Editing a minibinder against a pyridoxamine 5'-phosphate oxidase domain protein

Target sequence: MPPQVSDFLARERMCVLATTLADGSPHASAMHFVYDTDVLIFSTHFGNRKLSGLDIGHTAVSVAVGFSEQDWITLQLDGHIEKMEASFAKKLILSKYPESEKHMDDKTIFLKFTPAWWRYTDFKTTPPTILSNS

Starting binder sequence: GEDRPVDLSRRDPEFVLAVGRQLVPDSDNADDFTESEVVRTGQAAIALARVVKEPTVRRALLATIRAAQRRS

This is the structural model for those sequences.
Amino acid sequence: MPPQVSDFLARERMCVLATTLADGSPHASAMHFVYDTDVLIFSTHFGNRKLSGLDIGHTAVSVAVGFSEQDWITLQLDGHIEKMEASFAKKLILSKYPESEKHMDDKTIFLKFTPAWWRYTDFKTTPPTILSNS
Amino acid sequence: GEDRPVDLSRRDPEFVLAVGRQLVPDSDNADDFTESEVVRTGQAAIALARVVKEPTVRRALLATIRAAQRRS
């Protein structure tokens, strides 16, 4: 990703994770994340509703990051989420969110989101600056 | 399909909090989000819903905001 996009992801904390449930209905959840080398990493608990289907492999999901009153930046990403190795992910999560350790237990799982498509829009310019990998 | 248009112009504090609470995970330890983070999440979701064109994210955000709108 270009520096503008990777720097934005490195400093941001919250995203919206969008999934489609088994009945076709849309579902959105707020998630804290860690950016690491073109992926987003999450921690969550096993059996969470948004995780329907994750146990069978790659799951197509969408992510949105931004928009605050202060930044005027949006980032949209489409990609896949999968379970990832706990020891590496836990180290990264606790480096950014040390407070999360008190909530981690044997039900904690870690997820890796790998973007296949993304669009970054900076509304601070006229016209807005748009970057995309397509 | 659509029963009622979503009002993206609402910014009253009670509504913003309701949107944020719709987005925060309902797991047993949803306390990873402070109340101020819940409010900021609601503000961000409404702002994103105005500008995001990607259909999957947009549909999910609008459904969330619609649910909060029904409570008011």
């Amino acid at each position: 990703m270009p520096p503008q996009v990777s720097d934005f992801l490195a400093r941001e904390r919250m995203c919206v994770l969008a999934t489609t449930l088994a009945d076709g209905s849309p579902h959105a959840s707020a998630m804290h994340f860690v950016y690491d080398t073109d992926v987003l990493i999450f921690s969550t608990h096993f059996g969470n509703r948004k995780l329907s289907g994750l146990d069978i492999g790659h799951t197509a999901v969408s992510v949105a990051v931004g928009f605050s009153e202060q930044d005027w930046i949006t980032l949209q990403l489409d990609g896949h989420i999968e379970k990832m190795e706990a020891s590496f992910a836990k180290k990264l999560i606790l480096s950014k969110y040390p407070e999360s350790e008190k909530h981690m237990d044997d039900k904690t799982i870690f997820l890796k989101f790998t973007p296949a498509w993304w669009r970054y829009t900076d509304f601070k310019t006229t016209p807005p600056t748009i970057l995309s990998n397509s | 399909g659509e029963d009622r248009p979503v009002d993206l112009s609402r910014r009253d504090p009670e509504f913003v909090l309701a949107v944020g609470r719709q987005l925060v995970p309902d797991s047993d330890n949803a306390d990873d989000f402070t109340e101020s983070e819940v409010v900021r999440t609601g503000q961000a979701a409404i702002a994103l819903a105005r500008v995001v064109k990607e259909p999957t994210v947009r549909r999910a955000l609008l459904a969330t905001i619609r649910a909060a709108q029904r409570r008011s």

The target is a pyridoxamine 5'-phosphate oxidase N-terminal domain-containing protein from Candidatus Amesbacteria, possibly one domain of it. The 72-residue binder lies across target strands carrying Met14, Val16, Ala28, Ala30, His32, Ser62 and Gln76. It also reaches the target's Phe67, in a loop, and His103, in a helix.

All structures here are computed models, and every binding outcome is predicted from them rather than measured. Each design applies script-chosen edits to the incumbent, the best binder so far, and is compared with it.

Design 1. The edits are L23V, D32Y and L48K. Binder Leu23, in helix 1, rests on target Ala28 and Ala30 and shares a backbone hydrogen bond with the latter. Binder loop residue Asp32 hydrogen-bonds to target His103, while Leu48, in helix 2, lies against target Gly66, Phe67 and Thr74. Predicted affinity decreases sharply, and the starting binder remains the incumbent. No reliable pose emerges, so a penalty for putting lysine on a largely nonpolar patch is only a guess.

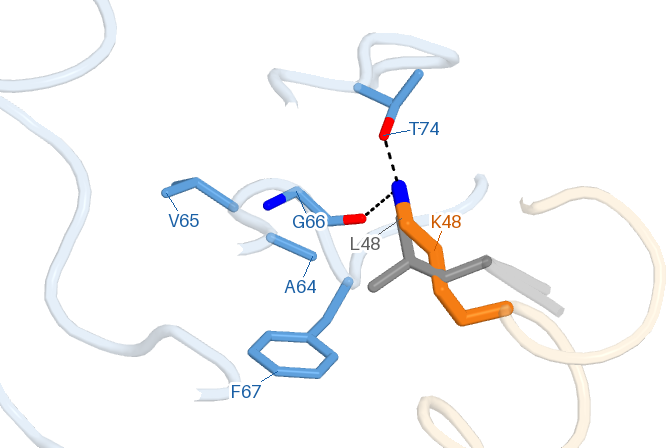
L48K is shown near target Gly66, Phe67 and Thr74, with the old side chain gray, the new one orange and target residues blue. The close-ups each come from a single predicted structure, whose polar contacts are dashed; some don't hold up in repeat predictions, and the text doesn't count them.

Design 2. Next come N29E, R40Q and V57M. Binder Asn29, in helix 1, hydrogen-bonds to target His45 and His103. In helix 2, Arg40 grazes target Met14, and in helix 3, Val57 touches target Ser62. Predicted affinity increases, making this the incumbent. Glu29 forms a salt bridge with target Lys50 and hydrogen bonds with target Thr44 and His45, while Gln40 remains peripheral. Met57 spreads over target Val16, Ala18, Ser62, Val63 and Ala64. Either the charge pair or the broader packing could account for the gain.

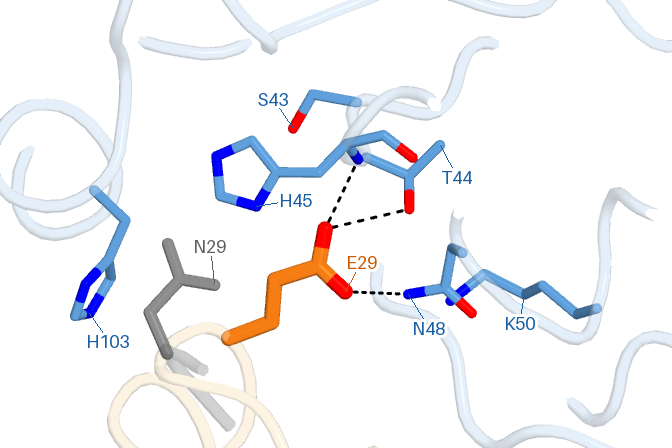
N29E is shown with target Thr44, His45, Lys50 and His103.

Design 3. This design combines Q40R, A47G and M57I. In binder helix 2, Gln40 brushes target Met14 and Ala47 rests on target Phe67. Met57 covers the strands around target Val16 and Ser62. There is a large decrease in predicted affinity, and the edits are dropped. Arg40 has no lasting contact, Gly47 only skims target Phe67, and Ile57 retreats to target Ser62. Reduced packing and glycine's tendency to destabilize helices may both contribute.

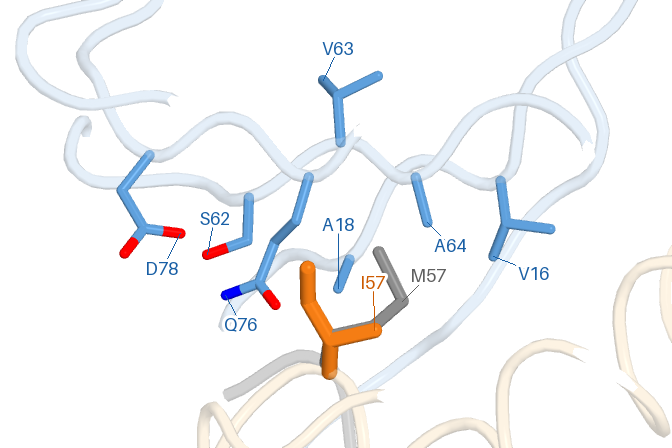
M57I is shown with target Val16, Ala18, Ser62 and Ala64.

Design 4. The edits are L23R, D28K and E37S. In binder helix 1, Leu23 sits on target Ala28 and Ala30, and Asp28 contacts target His103. In helix 2, Glu37 touches target Met14 and hydrogen-bonds to target His32. Predicted affinity decreases greatly, so the incumbent stays. The binder cannot be placed with confidence, leaving no contacts to interpret. Both designs that replace Leu23 end this way, which suggests, without isolating it, that leucine suits this alanine patch.

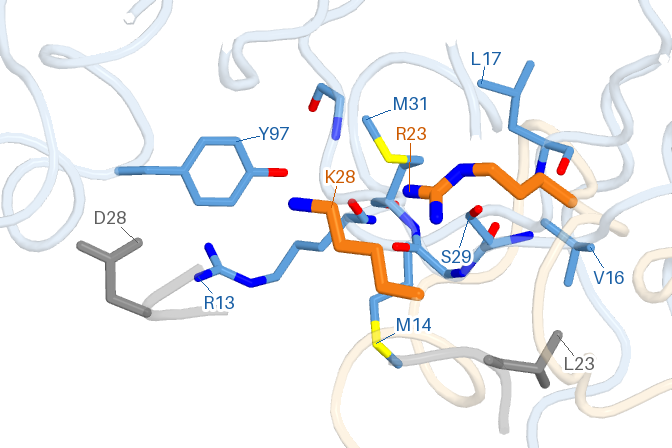
L23R and D28K are laid onto the earlier design's pose, near target Met14, Val16 and Ala30.

Design 5. Here the edits are Q43R, V52M and K53R. Binder Gln43, in helix 2, grazes target Glu69. In the following loop, Val52 leans on target Gln76, which Lys53 just reaches. Predicted affinity increases, and all three edits carry forward. Arg43 hydrogen-bonds to the backbone of target Phe67 and Ser68, and Met52 extends to target Ala64. Arg53 forms a salt bridge with target Asp78, lies against target Trp117 and makes a backbone hydrogen bond to target Gln76. Arginine's flat, charged end plausibly suits an acid beside an aromatic ring, though the credit is shared.

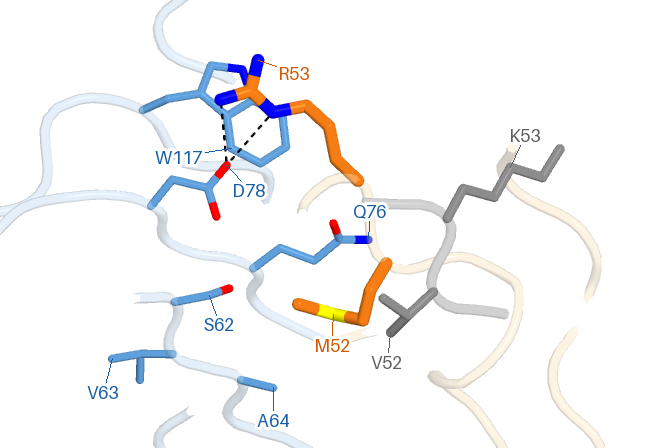
V52M and K53R are shown with target Ala64, Gln76, Asp78 and Trp117.

Design 6. F33M, E37Q and R53A are made together. Binder loop residue Phe33 nestles against target Met14, Ala30, Met31 and His32. Glu37 now pairs with target Arg13, and Arg53 with target Asp78. The result is a steep decrease in predicted affinity, and the incumbent holds. The pose shifts, Met33 and Ala53 scarcely reach the target, and Gln37 disengages. Losing aromatic packing along with the salt bridges is the likely cause.

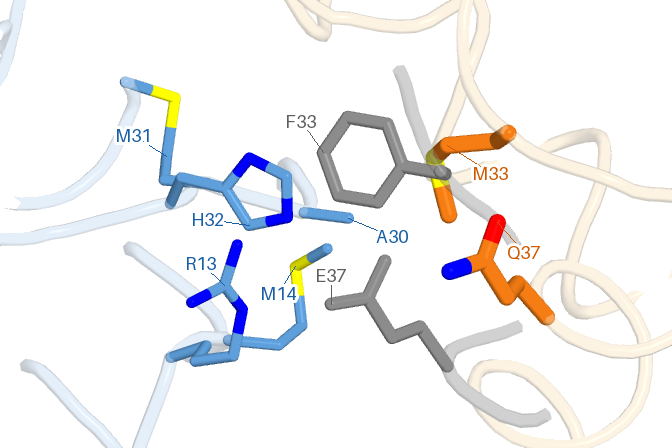
F33M and E37Q are shown with target Arg13, Met14 and His32.

Design 7. The edits are V16I and D26N in binder helix 1, and R70A in helix 3. None of the old residues consistently touches the target. Predicted affinity is essentially unchanged, and the edits are not kept. The replacements also stay clear of the target, which probably explains the tolerance, although binder Arg4 loses a hydrogen bond to target Phe123.

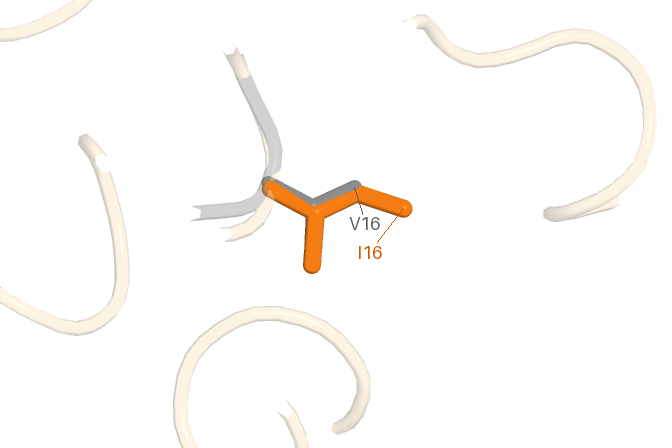
V16I is shown, with no target residue close enough to draw.

Design 8. This design carries R4E, R43Q and R53K. Arg4, in the binder's opening loop, contacts target Phe123. Arg43 bonds to the backbone of target Phe67 and Ser68, and Arg53 engages target Gln76, Asp78 and Trp117. Predicted affinity decreases markedly, leaving the incumbent in place. Glu4 and Lys53 find no stable partner, and Gln43 merely brushes target Glu69. Since lysine keeps the charge but loses the contacts, arginine's shape may matter at position 53.

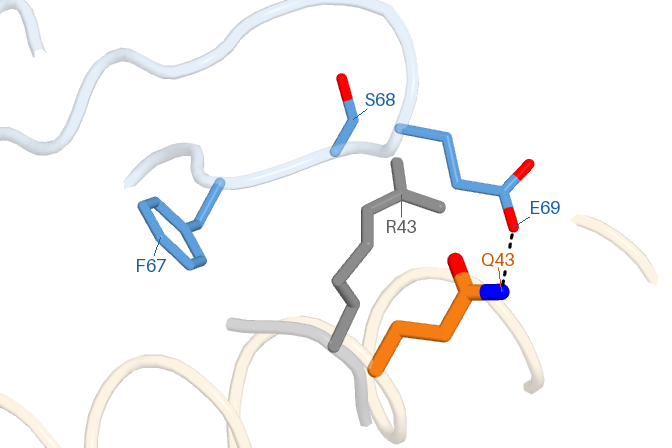
R43Q is shown with target Phe67, Ser68 and Glu69.

Design 9. Next are P5G, E37D and L48F. Binder loop residue Pro5 rests on target Phe67, Trp72 and Phe123. Glu37 engages target Arg13, Met14 and His32, and Leu48 touches target Thr74. A large decrease in predicted affinity follows, and nothing is kept. Gly5 loses contact, while the shorter Asp37 keeps its other partners but misses the salt bridge to target Arg13. Phe48 meets target Thr74 and Gln76. The lost charge pair or the extra bulk could be responsible.

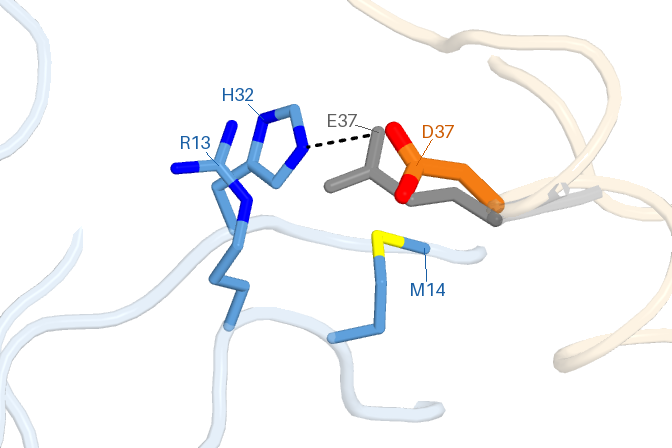
E37D is shown with target Arg13, Met14 and His32.

Design 10. The edits are P5Y, M57S and L61I. Binder Pro5 sits against the same target aromatics, Met57 spans the patch around target Ser62, and Leu61, in helix 3, grazes target Val16 and Ala28. Predicted affinity holds about level, and the incumbent is retained. Tyr5 has no lasting contact, Ile61 remains marginal, and Ser57 hydrogen-bonds to target Ser62. That bond may offset the lost packing. Neither Pro5 nor a large residue at 57 appears indispensable.

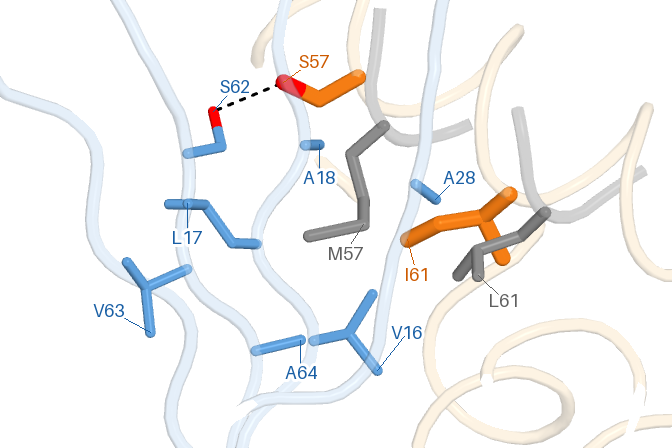
M57S and L61I are shown with target Val16, Ala28 and Ser62.

Design 11. This design combines D28E, D32Q and M57L. Binder Asp28 and Asp32 both hydrogen-bond to target His103, the former through its backbone, and Met57 covers its strand patch. Predicted affinity decreases steeply, so the edits are discarded. Glu28 approaches target Asp105, Gln32 bonds to target Ser100, and Leu57 reaches just target Ala18 and Ser62. Repulsion between the acids may hurt. Leucine, like valine and isoleucine, also offers neither methionine's reach nor serine's hydroxyl.

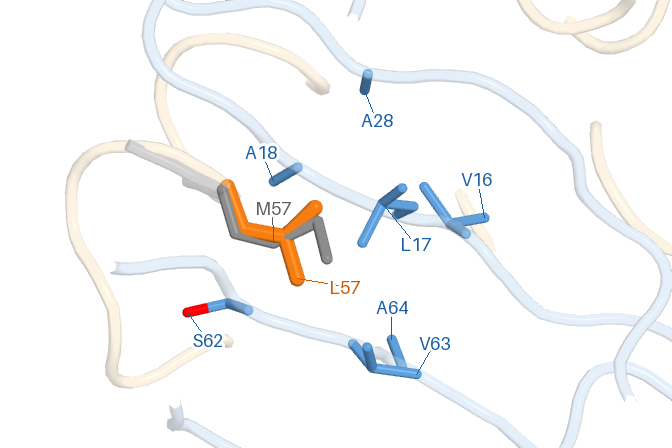
M57L is shown with target Val16, Ala18, Ser62 and Ala64.

Design 12. P5G, E29N and Q40R come next. Binder Pro5 touches target Phe67, Trp72 and Phe123, and Glu29 pairs with target Lys50. In this incumbent, Gln40 hydrogen-bonds to target Glu12 and the backbone of target Gly66. Predicted affinity shows a large decrease, and the incumbent stands. In a shifted pose, Gly5 disengages, Asn29 skims target His103, and Arg40 lies on target Met14. The lost polar contacts are a plausible cause, perhaps compounded by glycine's flexibility.

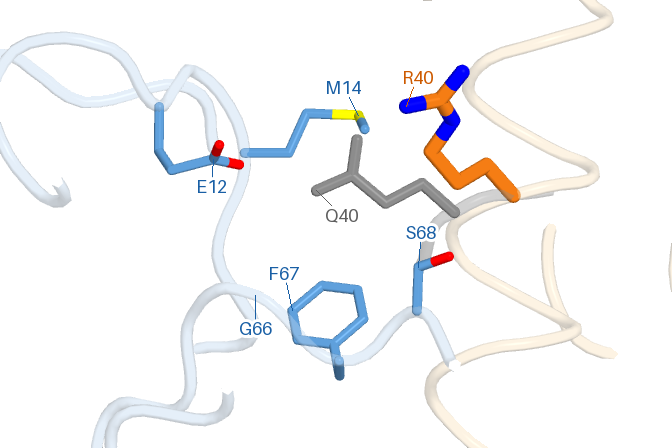
Q40R is shown with target Glu12, Met14, Gly66 and Phe67.

Design 13. The edits are E2Q, F33V and E54G, all in binder loops. Glu2 has no regular partner, Phe33 covers target Met14, Ala30, Met31 and His32, and Glu54 lies against target Ser62 and Asp78. Predicted affinity decreases sharply, and none is adopted. Gln2 and Gly54 make no stable contact, and Val33 only grazes target Met14 and His32. As in design 6, removing the ring strips away packing, a likely contributor.

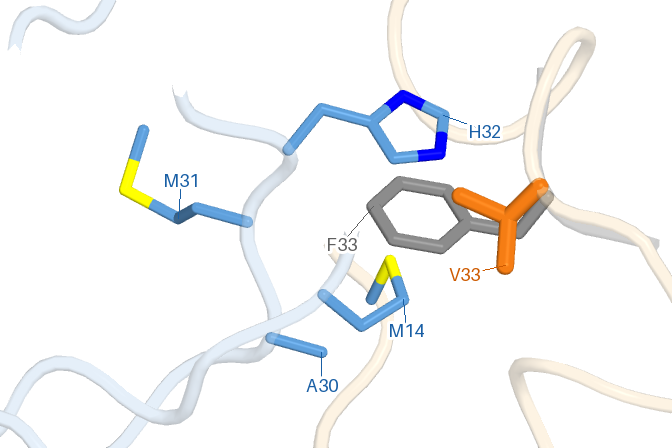
F33V is shown with target Met14, Ala30, Met31 and His32.

Design 14. This design makes D31E, L48A and E54N. Binder loop residue Asp31 has no consistent contact, Leu48 touches target Thr74, and Glu54 sits against target Ser62 and Asp78. Predicted affinity increases, and this becomes the incumbent. The longer Glu31 hydrogen-bonds to target His32, and Asn54 to target Asp78, probably relieving repulsion between acids. Binder Ala48, Val51 and Met52 all settle on target Phe67, while binder Pro5 leaves it. A small residue at 48 may allow this closer fit, although no edit is tested alone.

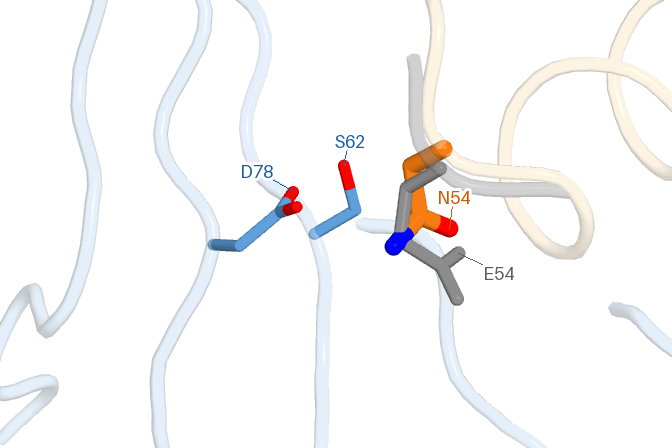
E54N is shown with target Ser62 and Asp78.

Design 15. The edits are D26N, D32L and V51G. Binder Asp26 now makes a backbone hydrogen bond to target Asn48, and Asp32 pairs with target Lys102 and bonds to target His103. Val51, ending helix 2, rests on target Phe67 and bonds through its backbone to target Gln76. Predicted affinity decreases, so the incumbent remains. Asn26 loses contact, Leu32 touches target Glu99 and His103 without polar bonds, and Gly51 bonds instead to target Arg119. The missing salt bridge and reduced packing on target Phe67 may both count.

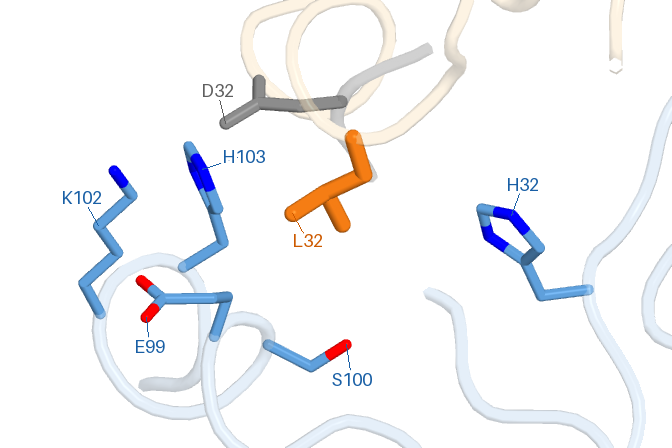
D32L is shown with target Glu99, Lys102 and His103.

Design 16. Here D26N and V51G accompany T41A. Binder Asp26 contacts target Asn48, Val51 contacts target Phe67 and Gln76, and Thr41, in helix 2, rests on target Ala30. The decrease in predicted affinity is large, and the edits are dropped. Asn26 disengages, Ala41 moves to target Met14, and Gly51 only brushes target Gln76. Binder Ala48 and Met52 again leave target Phe67, suggesting that Val51 supports this cluster.

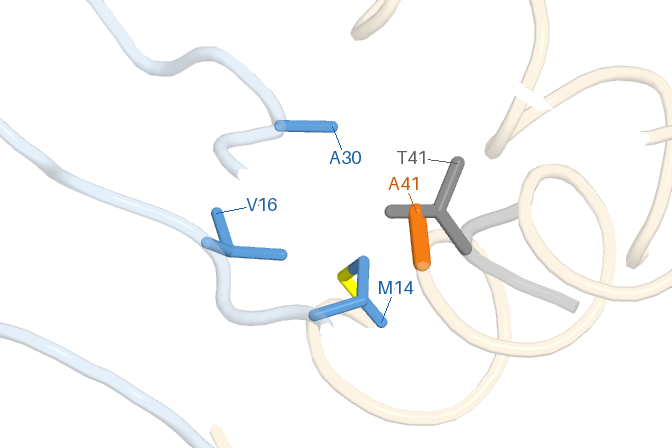
T41A is shown with target Met14, Val16 and Ala30.

Design 14 is the best overall, with a confidently modeled interface and a large increase in predicted affinity over the start. It carries N29E, D31E, R40Q, Q43R, L48A, V52M, K53R, E54N and V57M.

Final binder sequence: GEDRPVDLSRRDPEFVLAVGRQLVPDSDEAEDFTESEVVQTGRAAIAAARVMRNPTMRRALLATIRAAQRRS

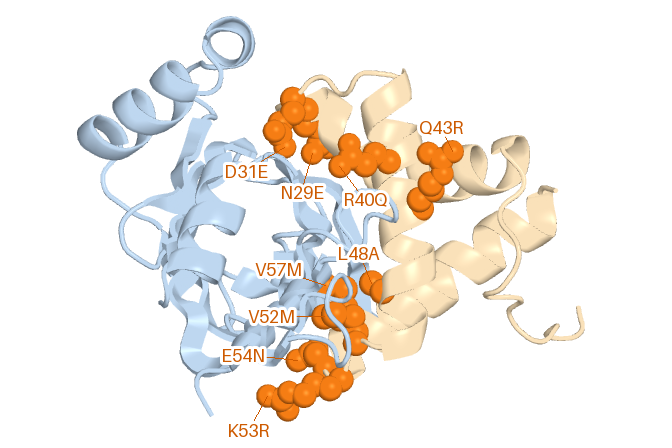
The final complex is shown with the target pale blue, the binder pale orange and side chains that differ from the start as orange spheres.

Because the edits come in groups, what this target wants at each position is an inference. The predictions favor nonpolar packing on its strands, with binder Leu23 on target Ala28, Phe33 between target Met14 and His32, and Met57 around target Val16 and Ala64. Serine also appears tolerated at 57. Around target Phe67, they favor the binder's small Ala47 and Ala48 beside Val51 and Met52.

Among polar residues, they favor binder Glu31 and Glu37 facing target His32, Asp32 facing target Lys102 and His103, and Arg53 with a neutral Asn54 beside target Asp78. Binder Glu29, Gln40 and Arg43 arrive with predicted gains but are not among the final contacts, so their roles are less certain.

The predictions disfavor designs that replace binder Leu23, Asp32, Phe33, Glu37 or Arg53, put lysine or phenylalanine at 48, use isoleucine or leucine at 57, or introduce glycine at helix positions 47 and 51.